# Mutating a nanobody against a contact-dependent growth inhibition immunity protein

The target was a contact-dependent growth inhibition system immunity protein from Streptomycetaceae.

Target sequence: MASPDGRPTRLVATAHALRRRPIGELTVEDMRLLIGQDVGLPQLLPLALNVLRDNPMAEGDMYEGDLLAAVLTRSPAVWATPSGLGPELRAIVSELTDLPPGLQQKVERFLTS

Starting nanobody, numbered sequentially rather than by an antibody scheme: QVQLQESGGGLVQAGGSLRLSCAASGRTSSIIGIGWFRQAPGKEREFVAAILRKLRSTKYVDSVKGRFTISRDNSKNTVYLEMNSLKPEDTAVYYCGALTPYGTSLYEPSSLGYWGQGTQVTVSS

This is the structural model for those sequences.
Amino acid sequence: MASPDGRPTRLVATAHALRRRPIGELTVEDMRLLIGQDVGLPQLLPLALNVLRDNPMAEGDMYEGDLLAAVLTRSPAVWATPSGLGPELRAIVSELTDLPPGLQQKVERFLTS
Amino acid sequence: QVQLQESGGGLVQAGGSLRLSCAASGRTSSIIGIGWFRQAPGKEREFVAAILRKLRSTKYVDSVKGRFTISRDNSKNTVYLEMNSLKPEDTAVYYCGALTPYGTSLYEPSSLGYWGQGTQVTVSS
């Protein structure tokens, strides 16, 4: 997305810079930001799921569980790809309890839609 | 890997009550949720109610809201459907089905990987 004067917005410029870094150097916040913008999903979603498997409530810079929220809100087409990622994410979130209401609603939509 | 067995069906007069049970065995930890469905002769299998295993969130088809209650026994791998104020149009074979990570929707029969053999519910006038 670009600002009205044609220059990249700060969010777009940051995402572009992060794409040039080795994937092994990305933080939870880097993944949250890039995944939220649909950037590098084939490479980043497996890495994010590894993080979420160990800590489903992993937190970037926004709030506890913000990585999970970014992952859960990808379009259905992302999970229809025969990558095994959909089943893995369903397995991870099906064990969760006591979630904040907003995150719980996202999990429920993901598991039932 | 997952086996489901329904019980509790029978013949009841309109206005009566029944409780159906869906006992799960095998790899029950893979179950995301259990749904109840019903099929009347000559009709497609339709969604009735569902419950998620861990979150315990429930969903009902509009025609049964306020009359049916789905619940889960924490000490057993059993889901119940309490059916009150039964009507002749509730007559059907009732099936329970299980959603696992490889399915996509608890509300669509084609998405469920495991089914019981069904239990007949007949509501007479």

All structures were computed models of the nanobody with its target, and all binding outcomes were predictions drawn from them, not measurements.

## Ser57→Asn

With Ser57→Asn, the nanobody ranked far below the starting sequence in predicted binding. Ser57, in the binder's CDR2 loop, had rested against target Glu108 and formed a hydrogen bond to it. Asparagine can also form hydrogen bonds, but its larger amide may not have fitted the same space. The variant could not be placed reliably on the target, so this remained an inference, and serine was kept.

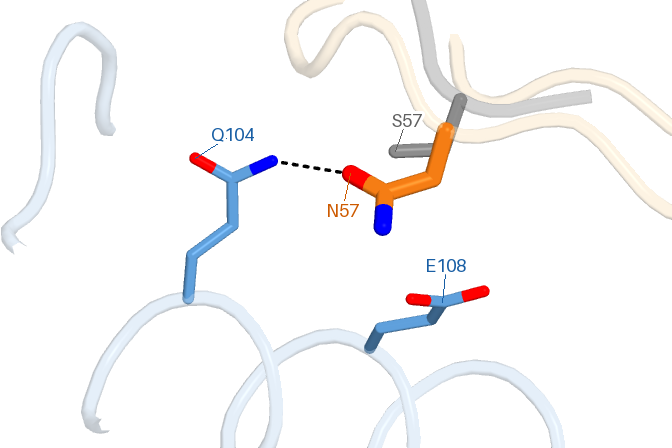
Binder Ser57→Asn, with the old side chain in gray, the new one in orange, and target Gln104 and Glu108 in blue. In every panel, a dashed line is a polar contact in that particular model; the text counts only contacts that most of the models share.

## Leu55→Tyr

In the Leu55→Tyr mutant, predicted binding was greatly diminished. The CDR2 leucine had packed against Gln104 and Val107 on a target helix, whereas the variant had no well-defined binding position. A long, rigid ring ending in a hydroxyl was probably a poor substitute for a compact aliphatic group at this site. Leucine was retained.

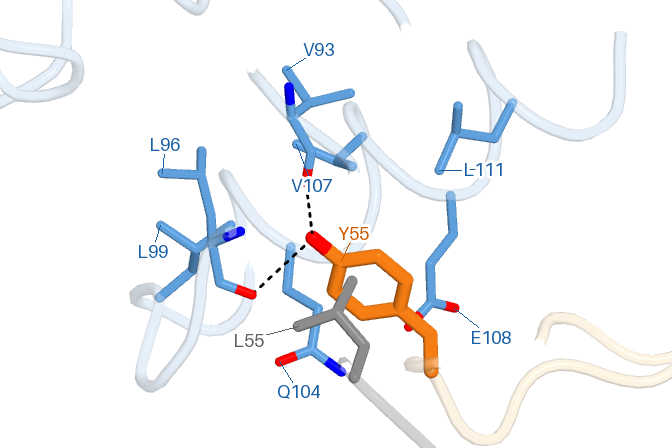
Binder Leu55→Tyr among target residues including Leu99, Gln104, Val107 and Leu111.

## Tyr102→Asp

Tyr102→Asp was predicted to strengthen binding. The tyrosine, in CDR3, had lain against target Pro87, which the shorter aspartate only grazed. Farther along the loop, however, binder Leu106 gained a main-chain hydrogen bond to the main chain of target Leu111. Removing the ring may have let CDR3 settle more favorably against the target. This variant became the parent sequence, on which the next mutation was made.

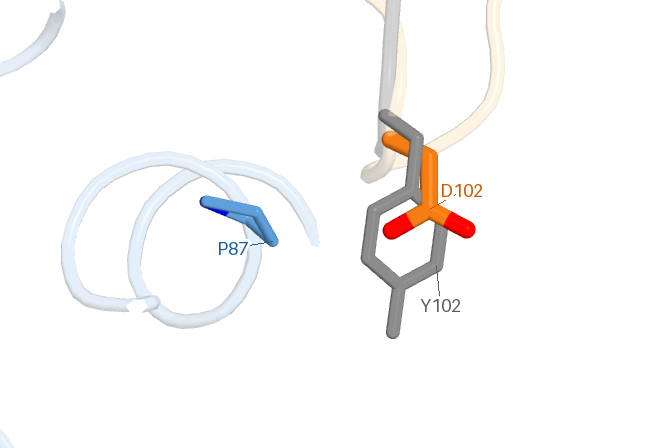
Binder Tyr102→Asp beside target Pro87.

## Leu55→Ile

Upon Leu55→Ile, the complex was expected to form much less readily. In the parent sequence, binder Leu55 now contacted target Thr97 and Leu99 as well as Gln104 and Val107. The variant yielded no trustworthy model of the complex. Isoleucine matches leucine in size and is similarly hydrophobic, but it branches one carbon nearer the backbone, which suggested that this site was sensitive to shape. The mutation was discarded.

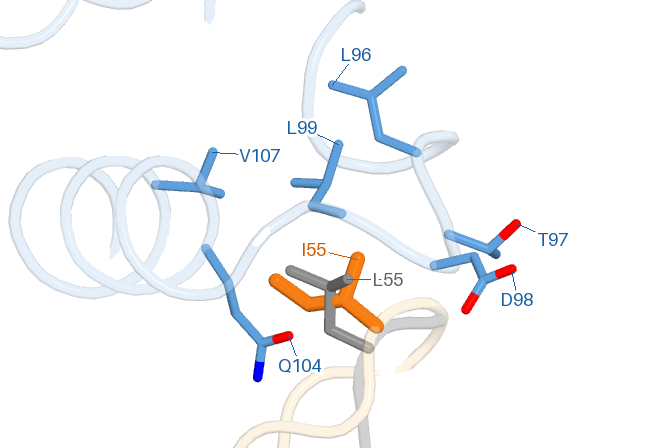
Binder Leu55→Ile near target residues including Thr97, Leu99, Gln104 and Val107.

## Ser30→Ile

The Ser30→Ile mutant was predicted to bind much as the parent sequence did. Neither residue at this CDR1 position made lasting contact with the target, so the added hydrophobic surface apparently had no partner. Ser30 stayed.

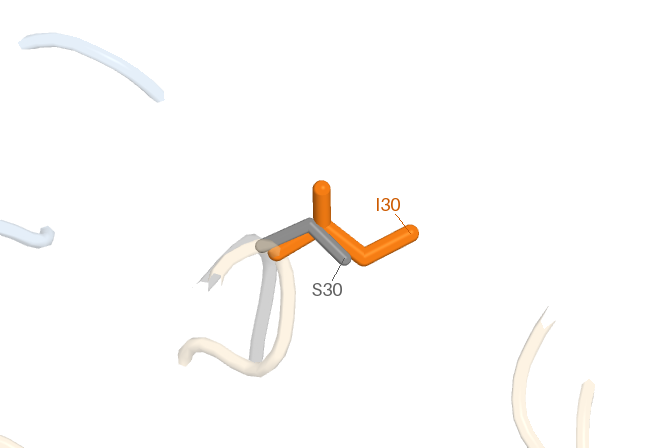
Binder Ser30→Ile, with no target residue near enough to be shown.

## Lys54→Arg

The Lys54→Arg variant was expected to bind about as well as the parent sequence. Lys54, in CDR2, had packed against target Ser94, Glu95 and Thr97 and formed a salt bridge with Glu95. Arginine kept all of this except the Ser94 contact, while binder Arg56 gained a backbone hydrogen bond to target Gln104. With the charge conserved, these small changes may have offset each other. The mutation was not carried forward.

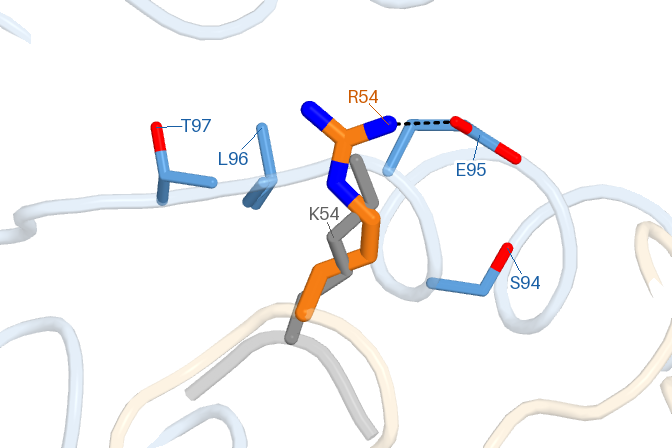
Binder Lys54→Arg alongside target Ser94, Glu95, Leu96 and Thr97.

## Asp102→Thr

With Asp102→Thr, the nanobody ranked alongside the parent sequence in computed binding. Like aspartate, threonine made only glancing contact with target Pro87. Because a neutral residue served equally well, the earlier gain at this CDR3 position probably came from removing tyrosine rather than from adding a negative charge. Asp102 remained.

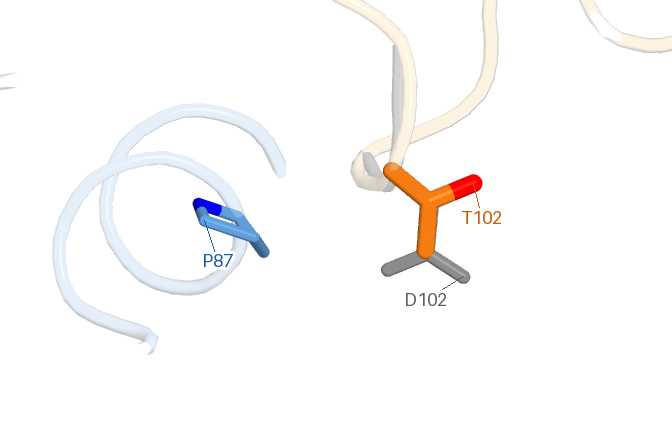
Binder Asp102→Thr next to target Pro87.

## Lys54→Met

In the Lys54→Met mutant, predicted binding was enhanced. Methionine preserved the packing against target Ser94, Glu95 and Thr97 but gave up the salt bridge to Glu95. A charged group must shed some water to enter an interface, and an ion pair does not always repay that cost. Methionine may have supplied a similarly long, flexible chain without this penalty. Met54 joined Asp102 in the parent sequence.

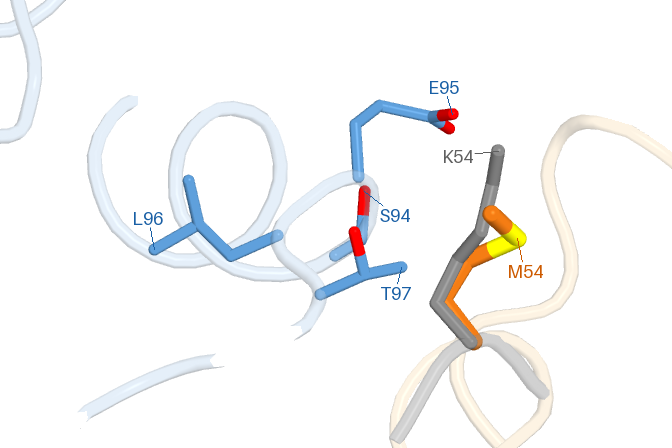
Binder Lys54→Met with the target segment from Ser94 to Thr97.

## Met54→Gln

Met54→Gln was predicted to weaken binding sharply. Glutamine still lay against target Ser94, Glu95 and Thr97 and even added a hydrogen bond to Glu95, so the contacts did not explain the loss. One possibility, consistent with methionine's advantage over lysine, was that partly burying a polar tip cost more than its bond returned. Methionine was kept.

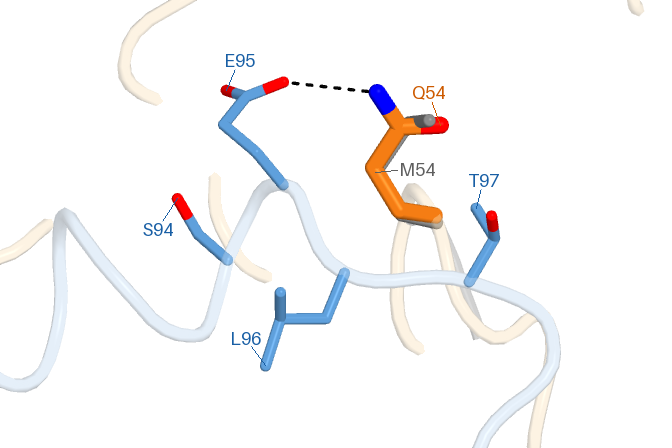
Binder Met54→Gln beside target Ser94, Glu95, Leu96 and Thr97.

## Thr104→Arg

Upon Thr104→Arg, the complex was expected to form about as readily as before. Binder Thr104, in CDR3, had only brushed target Arg90, Phe110 and Leu111. Arginine reached target Ala80 too, but all of its contacts were equally marginal, which probably explained the lack of effect. The parent sequence was unchanged.

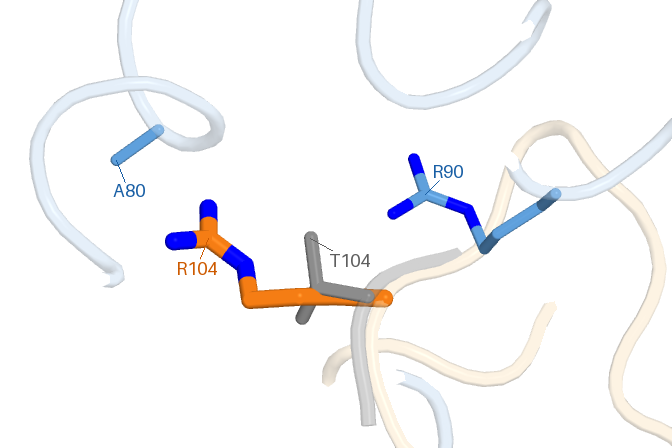
Binder Thr104→Arg with target Ala80 and Arg90.

## Leu55→Phe

The Leu55→Phe mutant was predicted to bind far less avidly than the parent sequence. Leucine had nestled among target Thr97, Leu99, Gln104 and Val107, but no dependable arrangement emerged with phenylalanine. Since this ring lacks a hydroxyl, polarity alone was unlikely to explain the tyrosine result. Together with isoleucine, the two aromatic residues pointed to a site matched to the size and branching of leucine, which was again retained.

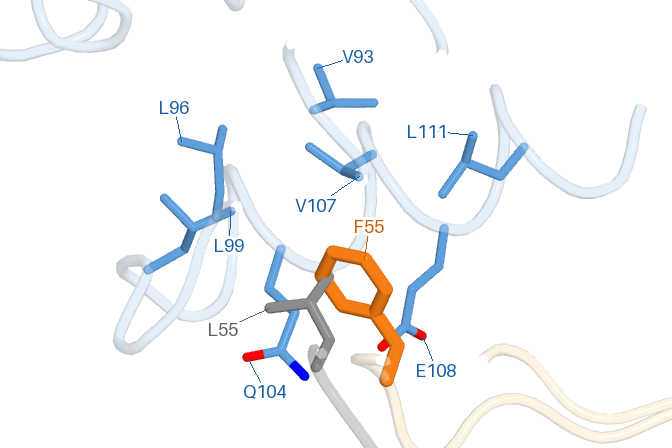
Binder Leu55→Phe among target residues including Val93, Leu99, Gln104 and Val107.

## Ser105→His

The Ser105→His variant was expected to bind about as tightly as the parent sequence. Ser105, in CDR3, had formed a hydrogen bond to the backbone of target Thr112, and histidine replaced this with packing against Thr112 and Ser113. Binder Leu52 gained contact with target Glu108, while binder Leu55 lost contact with target Thr97 and Leu99. Gains and losses appeared to cancel, and histidine was not adopted.

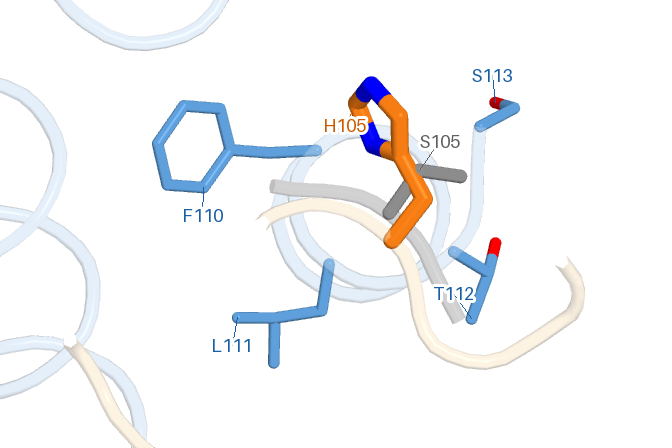
Binder Ser105→His near target Phe110, Leu111, Thr112 and Ser113.

## Gly103→Gln

With Gly103→Gln, the nanobody fell far below the parent sequence in predicted binding. The backbone hydrogen bond from this CDR3 position to target Arg90 survived, but the one between binder Leu106 and target Leu111 disappeared. Glycine can adopt backbone angles that are unfavorable for other residues, so adding a side chain may have distorted the loop farther along. Glycine stayed.

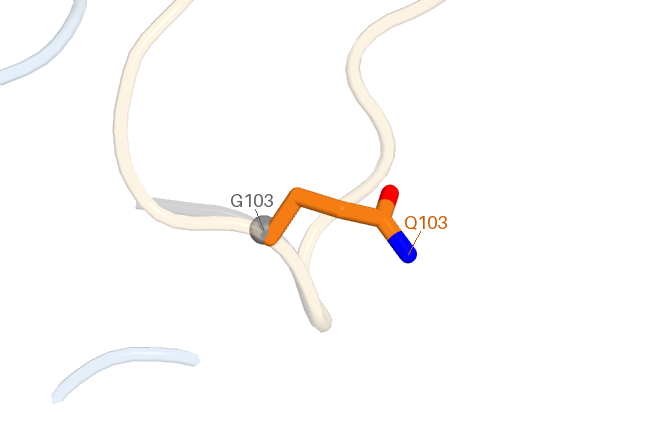
Binder Gly103→Gln, with no target residue close enough to appear.

## Ser105→Thr

In the Ser105→Thr mutant, computed binding improved. Threonine, like histidine, exchanged the hydrogen bond to the backbone of target Thr112 for packing against Thr112 and Ser113. Binder Leu52 gained contacts with target Glu108 and Thr112, and binder Lys59 formed a hydrogen bond to the Thr112 backbone, although binder Tyr107 no longer packed against Thr112.

Unlike histidine, threonine left the contacts of binder Leu55 intact. Its single added methyl group may have improved the local fit without displacing CDR2. Thr105 was carried into the parent sequence.

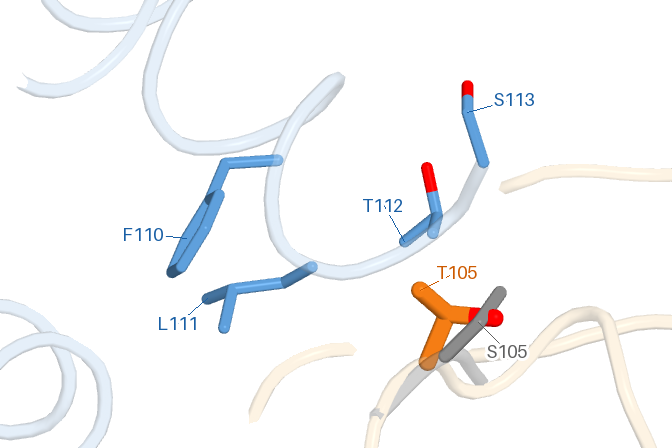
Binder Ser105→Thr with the target segment from Phe110 to Ser113.

## Ser57→Thr

Ser57→Thr was predicted to weaken binding severely. By this stage, binder Ser57 formed hydrogen bonds to both Gln104 and Glu108 of the target. Threonine kept the bond and packing with Glu108 but lost the bond to Gln104. Binder Lys59 also lost its bond to target Thr112, and binder Tyr107 its contact with target Ser113. As with asparagine, the likely difficulty was extra bulk in a confined polar site. Serine was retained.

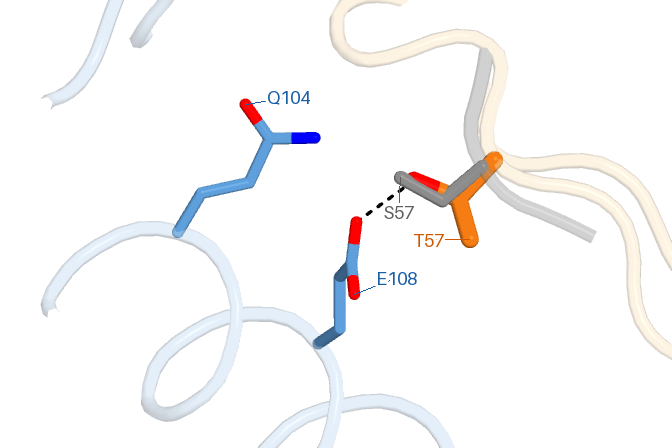
Binder Ser57→Thr beside target Gln104 and Glu108.

## Thr104→Arg

When Thr104→Arg was made in the updated parent sequence, the complex was again expected to form about as readily. Both side chains merely skimmed target Arg90 and Phe110. Even with a new neighbor at binder position 105, this residue seemed peripheral to the interface, and Thr104 remained.

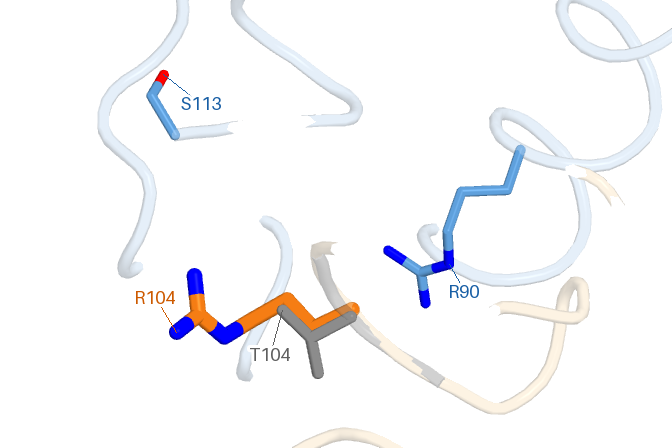
Binder Thr104→Arg with target Arg90 and Ser113.

## Gly103→Ser

The Gly103→Ser mutant was predicted to bind much less avidly than the parent sequence. Glycine had made a backbone hydrogen bond to target Arg90, but the variant's placement was too uncertain for its contacts to be read. That small serine was poorly tolerated, as larger glutamine had been, supported the idea that this part of CDR3 needed a residue with no side chain. The mutation was rejected.

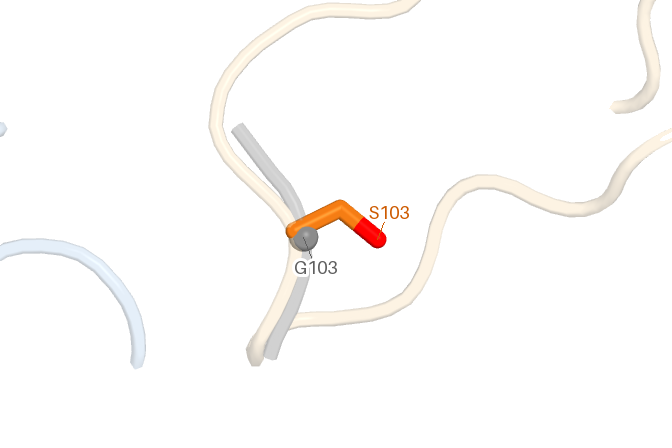
Binder Gly103→Ser, with no target residue within drawing range.

## The resulting nanobody

The best design carried Lys54→Met, Tyr102→Asp and Ser105→Thr. It ranked far above the starting nanobody in predicted binding, and its interface was modeled with confidence.

Final sequence: QVQLQESGGGLVQAGGSLRLSCAASGRTSSIIGIGWFRQAPGKEREFVAAILRMLRSTKYVDSVKGRFTISRDNSKNTVYLEMNSLKPEDTAVYYCGALTPDGTTLYEPSSLGYWGQGTQVTVSS

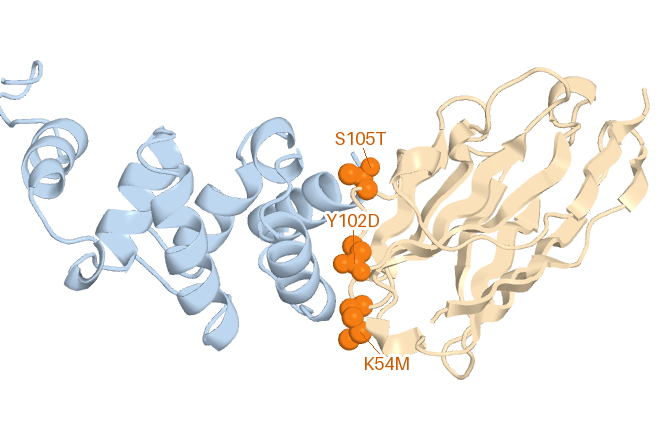
The whole final complex, with the target in pale blue, the binder in pale orange, and the side chains that differ from the start as orange spheres.

## What the predictions favored against this target

The predictions favored a binder that fitted closely against the target's C-terminal region, from Pro87 to Ser113. In CDR2, they called for leucine at position 55 against target Thr97, Leu99, Gln104 and Val107, and for the small hydroxyl-bearing Ser57 to bond with target Gln104 and Glu108. Position 54 did best with flexible, nonpolar methionine lying across target Ser94, Glu95 and Thr97, while binder Arg53 supplied a salt bridge to Glu95.

In CDR3, they favored a small polar residue at position 102, glycine at 103, and threonine at 105 against target Thr112 and Ser113. This loop made backbone hydrogen bonds from Pro101 and Gly103 to target Arg90, and from Leu106 to target Leu111. Binder Ile32, Leu52, Lys59 and Tyr107 completed the interface. Like Arg53, Pro101 and Leu106, they were never mutated, so their side-chain preferences remained unknown.

The changes to avoid, according to the predictions, were aromatic or β-branched residues at binder position 55, enlargement of Ser57, glutamine at 54, a return to tyrosine at 102, and the addition of a side chain at 103. Larger side chains at the peripheral positions 30 and 104 offered no computed benefit.